Substitutions in a minibinder against a DUF4488 protein

The target was a DUF4488 domain-containing protein from Bacteroidales.

Target sequence: MMKKFLMLFAFILGATTISAQSVKKADLVGTWQLCNMIDGMLDSSPEIKRAPYLKVFSPGGALTNLMISKEGDVFLTMEGTYEKKSDSSYVEHIKKLLVSSAMDGVDNLMKYEFLNENLMVITFQIVDENGEKMNCQEVWERVSMPSRK

Starting binder sequence: LLELIKKVFGEGEDPNSKKARDIAKRADEVVKEVPDEALDRAIFVLLVFAGDSDDPEEAKEYLDQAEELLKKMEKIKEKKKKQ

A model of the two together, with the target as the first chain:
Amino acid sequence: MMKKFLMLFAFILGATTISAQSVKKADLVGTWQLCNMIDGMLDSSPEIKRAPYLKVFSPGGALTNLMISKEGDVFLTMEGTYEKKSDSSYVEHIKKLLVSSAMDGVDNLMKYEFLNENLMVITFQIVDENGEKMNCQEVWERVSMPSRK
Amino acid sequence: LLELIKKVFGEGEDPNSKKARDIAKRADEVVKEVPDEALDRAIFVLLVFAGDSDDPEEAKEYLDQAEELLKKMEKIKEKKKKQ
């Protein structure tokens, strides 16, 4: 039976103090573009495809969604806020959803996982009338400034 | 939803475009009685991927998944009526 273990730098135990706070952690803050699911751990098509749909997490807690039409028009599709609850969850507070006012004021618990600093999976559950749960997954790719060269 | 999907698919008469608009229209109607952001969001995302697909068979697969989710919303609505 194989045991997995993480190497952890010891504090203070007769050695130089090493800060555990240097653990690199990806951040929700930023602009993300919806894409296809990744093959393997997350069902995906053979091709990775980006959709014209963006999600923006602002440092102050604002959360907005944008869509880009074929003609190049940009629309706000959701306005609201988010509140990080853990390293793997946040609550989405919908203030206004363009397609339906019935969703205004709805709070959703969202689970997330960073596959790397630029790729995130959001998981949420759909529950049908019989109480059966189905997981839905979305893949989001961080939008960043491209290299000038 | 229907108005956004018209912008994504256009007003085309091909089977996939018609099905996408039908799904969007039905989703708009059911969400008024059974608000479910998770289901509505999942349907919307699938319709966006279908509209962005260049392969009609790939688009149909997304549309079939979207319709499956829509039927779950419609069943919740029917259960609510039965009390």

Every structure and outcome described here came from a computational prediction of the interface, and none was measured in a laboratory.

The first candidate combined V8→D/S53→Q, in the binder's first helix and a loop. Neither original residue had assignable contacts, because the starting design could not be placed reliably on the target. The pair was predicted to diminish binding. The placement remained uncertain, leaving no structural explanation, and the starting design stayed the running best.

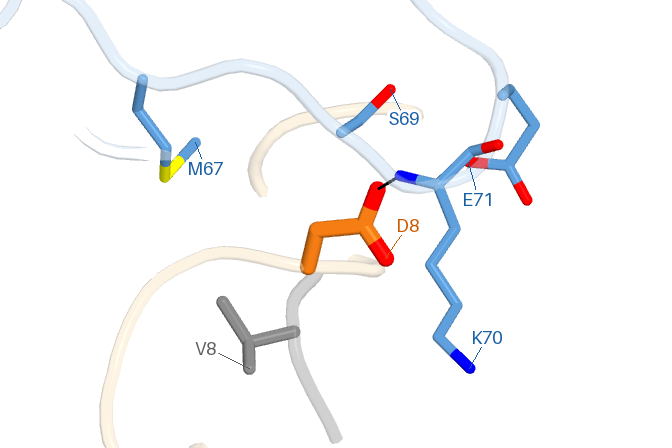
V8→D is shown near target M67, S69, K70 and E71, with the old side chain gray, the new one orange and the target's residues blue. In every panel, a dashed line is a polar contact in that particular model; only those that persist from model to model count as bonds in the text.

L39→N put a polar amide in the binder's third helix, where the leucine had no established partner. Predicted binding was essentially unchanged. The binder still lacked a settled position, and the substitution was dropped.

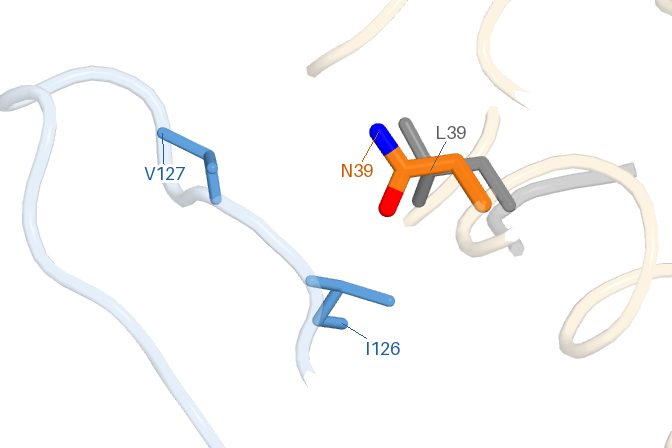
L39→N is shown with target I126 and V127.

E37→S removed a negative charge from the same helix, again at a residue whose contacts were unknown. It was expected neither to help nor to hurt. No dependable binding arrangement emerged, so E37 stayed.

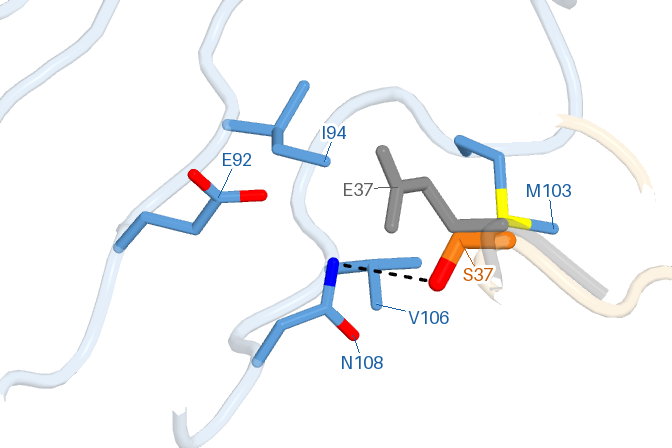
E37→S is shown among target E92, I94, M103, V106 and N108.

In the binder's fourth helix, I76→Y replaced an isoleucine that likewise had no defined contacts. The prediction came out about level with the running best. The tyrosine lay against target V127, E129 and G131, but these contacts brought no evident advantage and it was not kept.

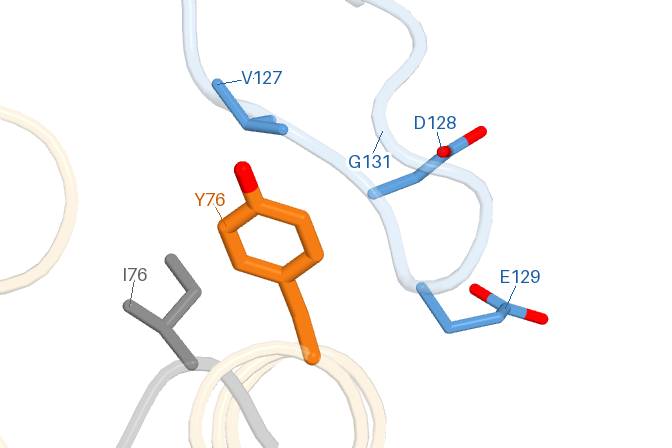
I76→Y is shown beside target V127, D128, E129 and G131.

D40→F exchanged a third-helix aspartate, whose surroundings were unresolved, for an aromatic ring. The result was a large predicted gain. The phenylalanine rested on V99 and S100 in a target loop. This largely nonpolar stretch probably suited a ring much better than a carboxylate, which is costly to remove from water, and may have given the binder an anchor. This candidate became the running best.

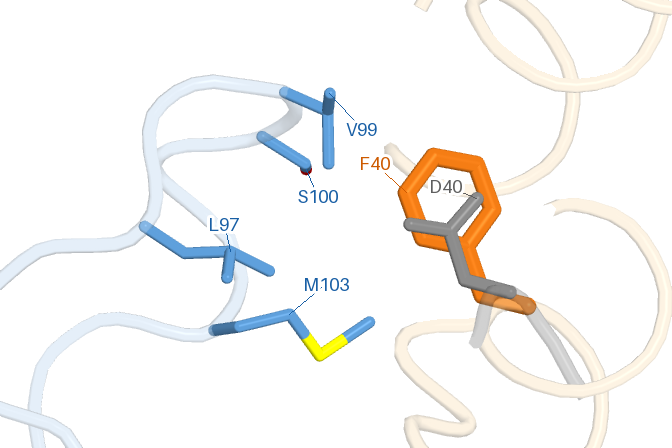
D40→F is shown with target L97, V99, S100 and M103.

L39→A/L69→A shortened two binder leucines, in the third and fourth helices. Both had pressed against target I126, and L69 also reached target L8. This candidate was expected to be a much weaker binder and was set aside. Binder A39 only grazed target I126, while A69 just brushed target F11. Polar links to target K49, D128 and N130 disappeared, although binder E58 gained a salt bridge to K49. Poorer packing around I126 was a likely cause, but the pair did not reveal each leucine's share.

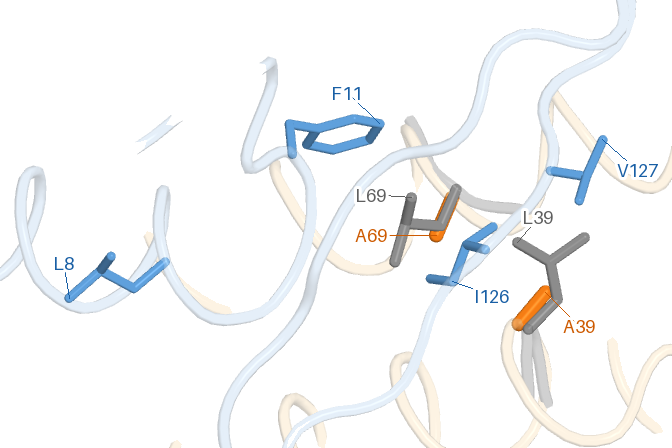
L39→A/L69→A is shown with target L8, F11, I126 and V127.

Next came L1→R/D52→E. At the binder's N-terminus, L1 had leaned on target V99, while D52 in the third helix had touched target P52 and made a backbone hydrogen bond with target K49. Predicted binding was far weaker, and the pair was rejected. The arginine made only glancing contact with target L98 and V99, and the glutamate kept P52 but lost the hydrogen bond. Binder V8 also let go of target K70 and F75, while new contacts formed with target D73, L34 and K49. A charge beside a nonpolar loop may have been unfavorable, though neither substitution was tested alone.

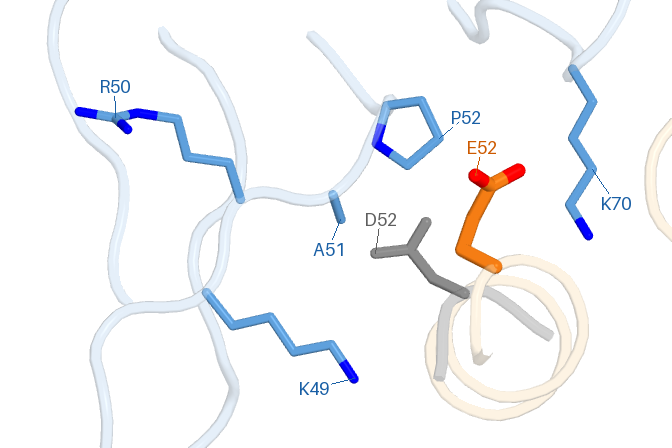
D52→E is shown with target K49, R50, A51, P52 and K70.

F44→Q replaced a third-helix ring that had been seated against target Y53 and M67. It was predicted to diminish binding sharply, so F44 was retained. The glutamine hydrogen-bonded to Y53, but the ring's packing was gone, as was that of binder V8 on target F75 and binder D52 on target P52. A hydrogen bond was apparently a poor exchange for covering these aromatic and sulfur-containing side chains.

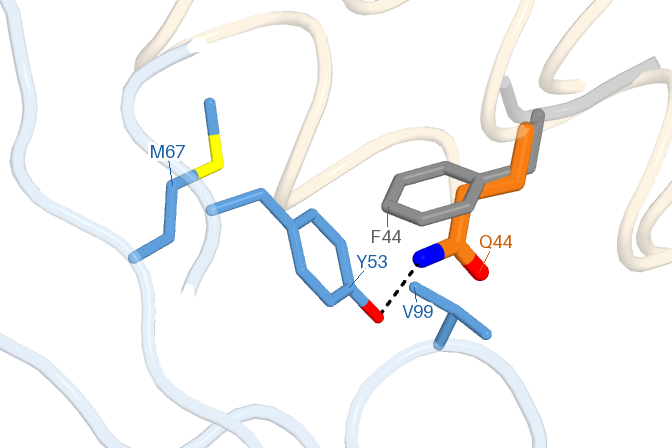
F44→Q is shown with target Y53, M67 and V99.

Q65→M altered a fourth-helix residue that had only skimmed target L8. The substitution was expected to hurt and was not adopted. Methionine found target M7, but binder V8 lost its hold on target K70 and F75, and binder K72 lost its salt bridge to target D128. The local contact may have come at the expense of the fit elsewhere.

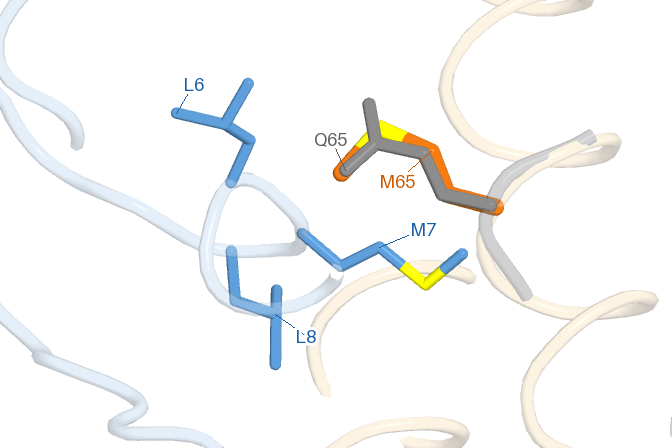
Q65→M is shown near target L6, M7 and L8.

L39→G removed the third-helix side chain that had rested on target I126. A large predicted loss followed, and the leucine stayed. Glycine hardly reached I126, and backbone hydrogen bonds with target K70 and K49 were lost, along with packing on target D128. Glycine both leaves a gap and tends to destabilize helices, so either effect could have contributed. Asparagine had probably been neutral here because the binder then had no settled interface to disrupt.

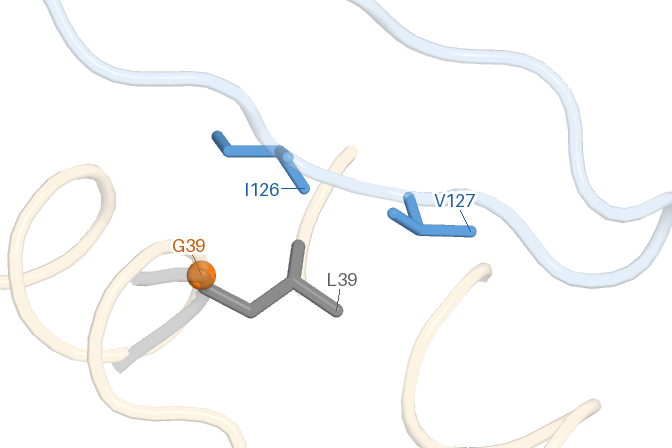
L39→G is shown with target I126 and V127.

D36→N/R41→Y changed a binder loop residue at the fringe of target M103 and V127, together with an arginine in the third helix. That arginine had formed salt bridges with target E92 and E138 and lain against target F124, despite the nearby positive charge of target K55. The pair was expected to hurt badly and was discarded. The asparagine remained as peripheral as the aspartate, while the tyrosine made only faint contact with target Y53. Binder V8 and E37 lost contacts too. The missing salt bridges were the likeliest explanation, although the two effects were not separated.

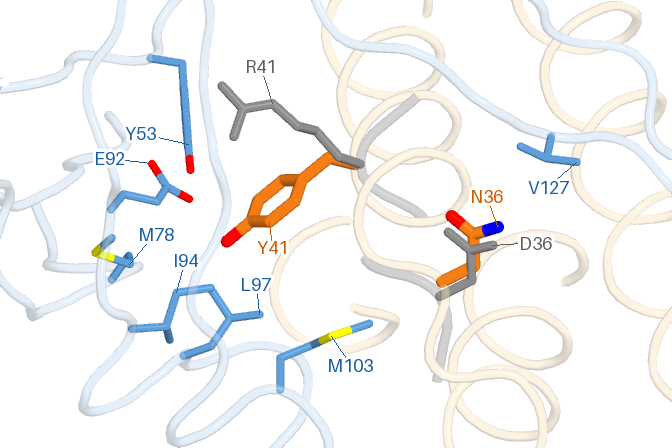
D36→N/R41→Y is shown with target Y53, M78, E92, I94, L97, M103 and V127.

K79→R lengthened a fourth-helix side chain that had hydrogen-bonded to target N130 and the backbone of target E129. It made no appreciable difference to predicted binding. Arginine preserved those bonds and added some packing against E129, suggesting that either long, basic residue could serve. The running best kept its lysine.

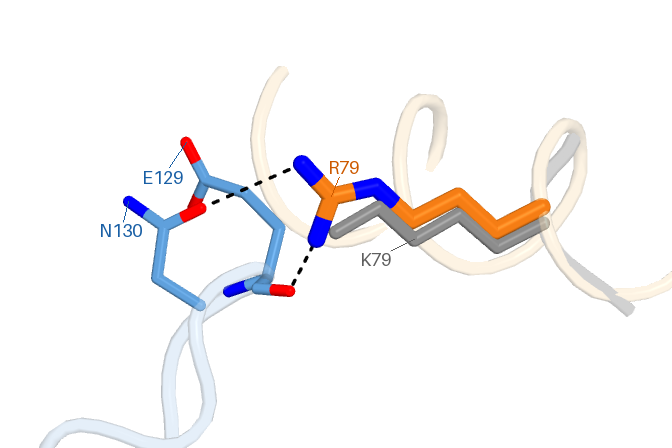
K79→R is shown beside target E129 and N130.

E37→Y/D52→E changed both ends of the third helix. Binder E37 had contacted target I94, M103, V106 and N108, with a hydrogen bond to N108, but sat near the like charge of target E92. Binder D52 had engaged target K49 and P52. Together the substitutions were predicted to boost binding, and both entered the running best. The tyrosine spread across target I94, L97, M103, N108 and M110, while E52 preserved the aspartate's contacts. Binder E58 gained a salt bridge to target K49, and binder V8 lost target K70 and F75. Relieving charge repulsion while covering a mostly nonpolar patch was a plausible reason for the gain, but the tyrosine was never tested alone.

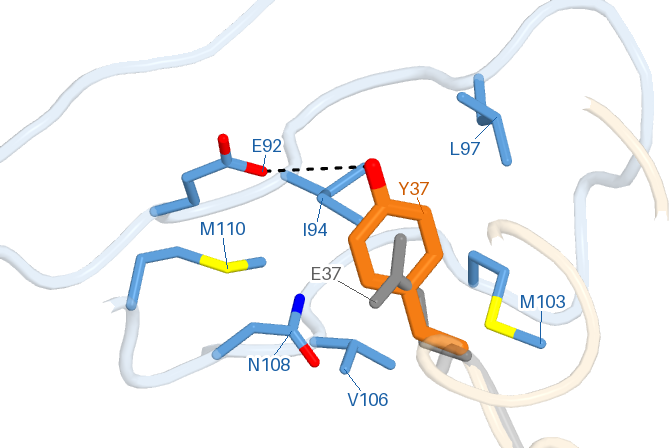
E37→Y is shown among target E92, I94, L97, M103, V106, N108 and M110.

In the loop before the binder's third helix, P35→L replaced a proline lying just within reach of target A102 and M103. This candidate was expected to be a weaker binder and was not carried forward. Leucine made firmer contact with A102, so the contacts did not explain the loss. Proline's rigidity may have helped shape the loop.

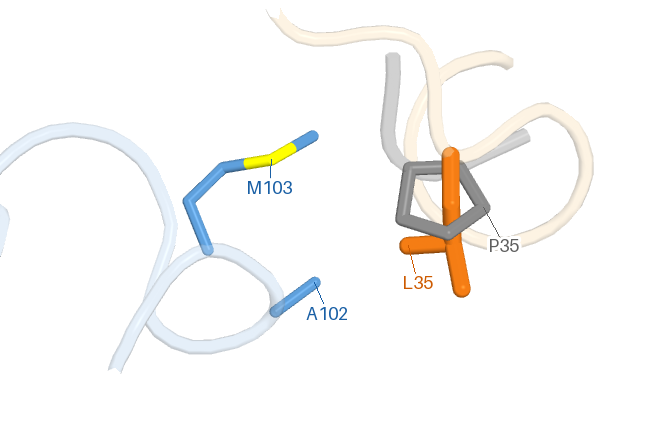
P35→L is shown with target A102 and M103.

E58→Q neutralized the fourth-helix glutamate that had paired with target K49. Predicted binding held about steady, and E58 remained. Glutamine had no lasting contact with the target, but binder D54 took up a salt bridge to the same lysine and binder F49 met target M7. The neighboring acid may have compensated.

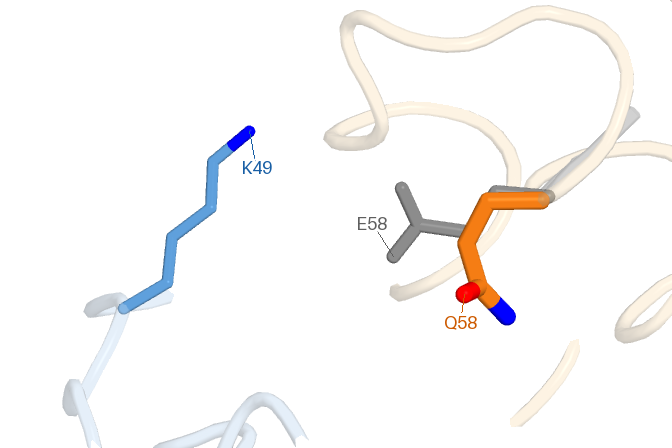
E58→Q is shown with target K49.

I76→R placed a positive charge where the fourth-helix isoleucine had lain against target E129. The outcome was a predicted loss, leaving the running best as it was. Arginine still touched E129 but formed no salt bridge, and binder K79 lost its hydrogen bond to target N130. Another positive charge among binder K72, K75 and K79 may have disturbed their arrangement. The uncharged tyrosine had been neutral here, though on the poorly placed starting design.

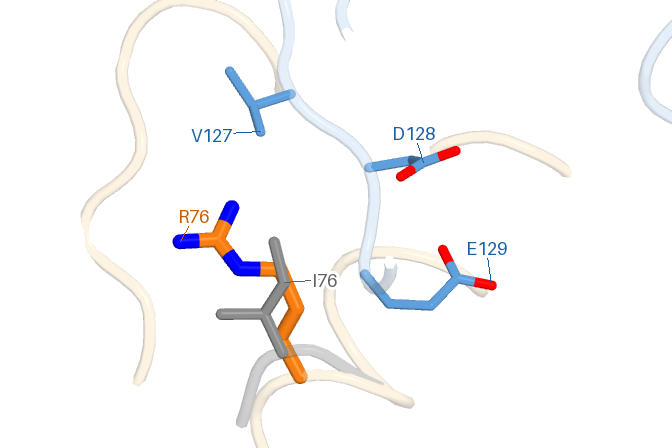
I76→R is shown beside target V127, D128 and E129.

A38→L enlarged a small third-helix residue that had contacted target F124 and I126. Predicted binding was stronger, making this the new running best. Leucine kept F124 and reached target N108 and M110, probably filling space over the target's strands that alanine had left open. Binder V31 and F40 gained contact with target M103, and binder P35 with target A102. In exchange, binder F40 left target S100 and binder R41 left target M110.

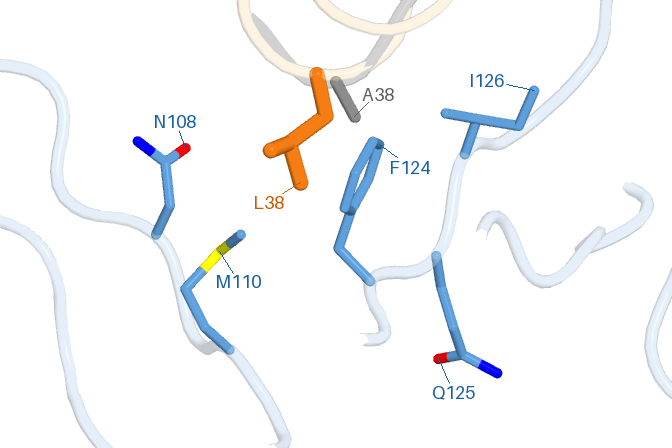
A38→L is shown with target N108, M110, F124, Q125 and I126.

F9→Y/R41→Y added a hydroxyl to a first-helix ring that had scarcely met target K70, and replaced the arginine bridging target E92 and E138. The pair was predicted to diminish binding greatly and was rejected. Binder Y9 stayed marginal, near target P52 and K70. Binder Y41 lay against target F124 and hydrogen-bonded to E138, but the salt bridges were gone, as were the contacts of binder K7 with target F75 and binder P35 with target A102. Both candidates carrying R41→Y had thus suffered large predicted losses, which pointed to a need for the positive charge without isolating it.

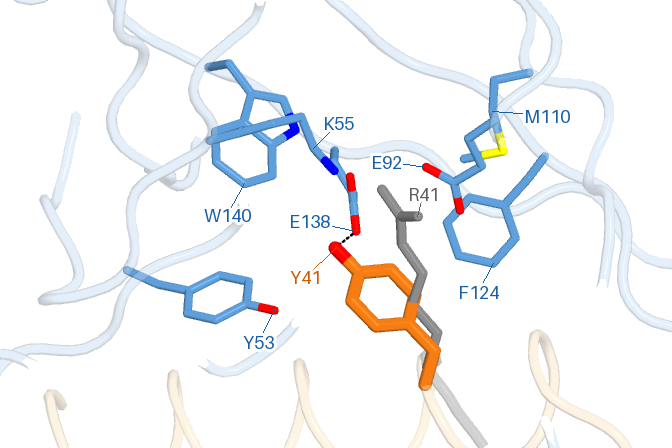
R41→Y is shown among target Y53, K55, E92, M110, F124, E138 and W140.

The best design overall carried E37→Y/A38→L/D40→F/D52→E. It had a confidently modelled interface and was expected to be a much stronger binder than the starting design.

Final binder sequence: LLELIKKVFGEGEDPNSKKARDIAKRADEVVKEVPDYLLFRAIFVLLVFAGESDDPEEAKEYLDQAEELLKKMEKIKEKKKKQ

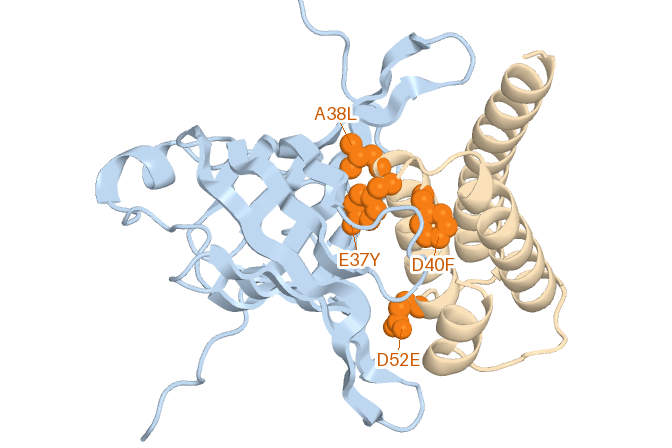
The whole final complex is shown with the target pale blue, the binder pale orange and the side chains that differ from the start as orange spheres.

The predictions favored a binder whose third helix laid large hydrophobic side chains across the target's strands and the adjoining loop. The clearest single gain came from F40, which ended up against target V99 and M103. Leucine was favored at binder position 38, over target N108, M110 and F124, and at 39, on target I126. Phenylalanine was favored at 44, on target Y53 and M67. With less certainty, because the evidence came from paired substitutions, the predictions favored tyrosine at 37 over the patch around target I94 and arginine at 41 for target E92 and E138. Binder E52 was carried along without evidence of a benefit of its own.

Around this core, the favored design kept binder L69 on target I126, proline at 35 and isoleucine at 76, with lysines at 72, 75 and 79 facing target D128 to N130. Binder positions 58 and 79 tolerated conservative changes. The predictions disfavored shrinking the central hydrophobic residues or making them polar once the interface had formed, giving up the charge at 41, adding one at 76, and gaining a peripheral contact at the cost of established ones.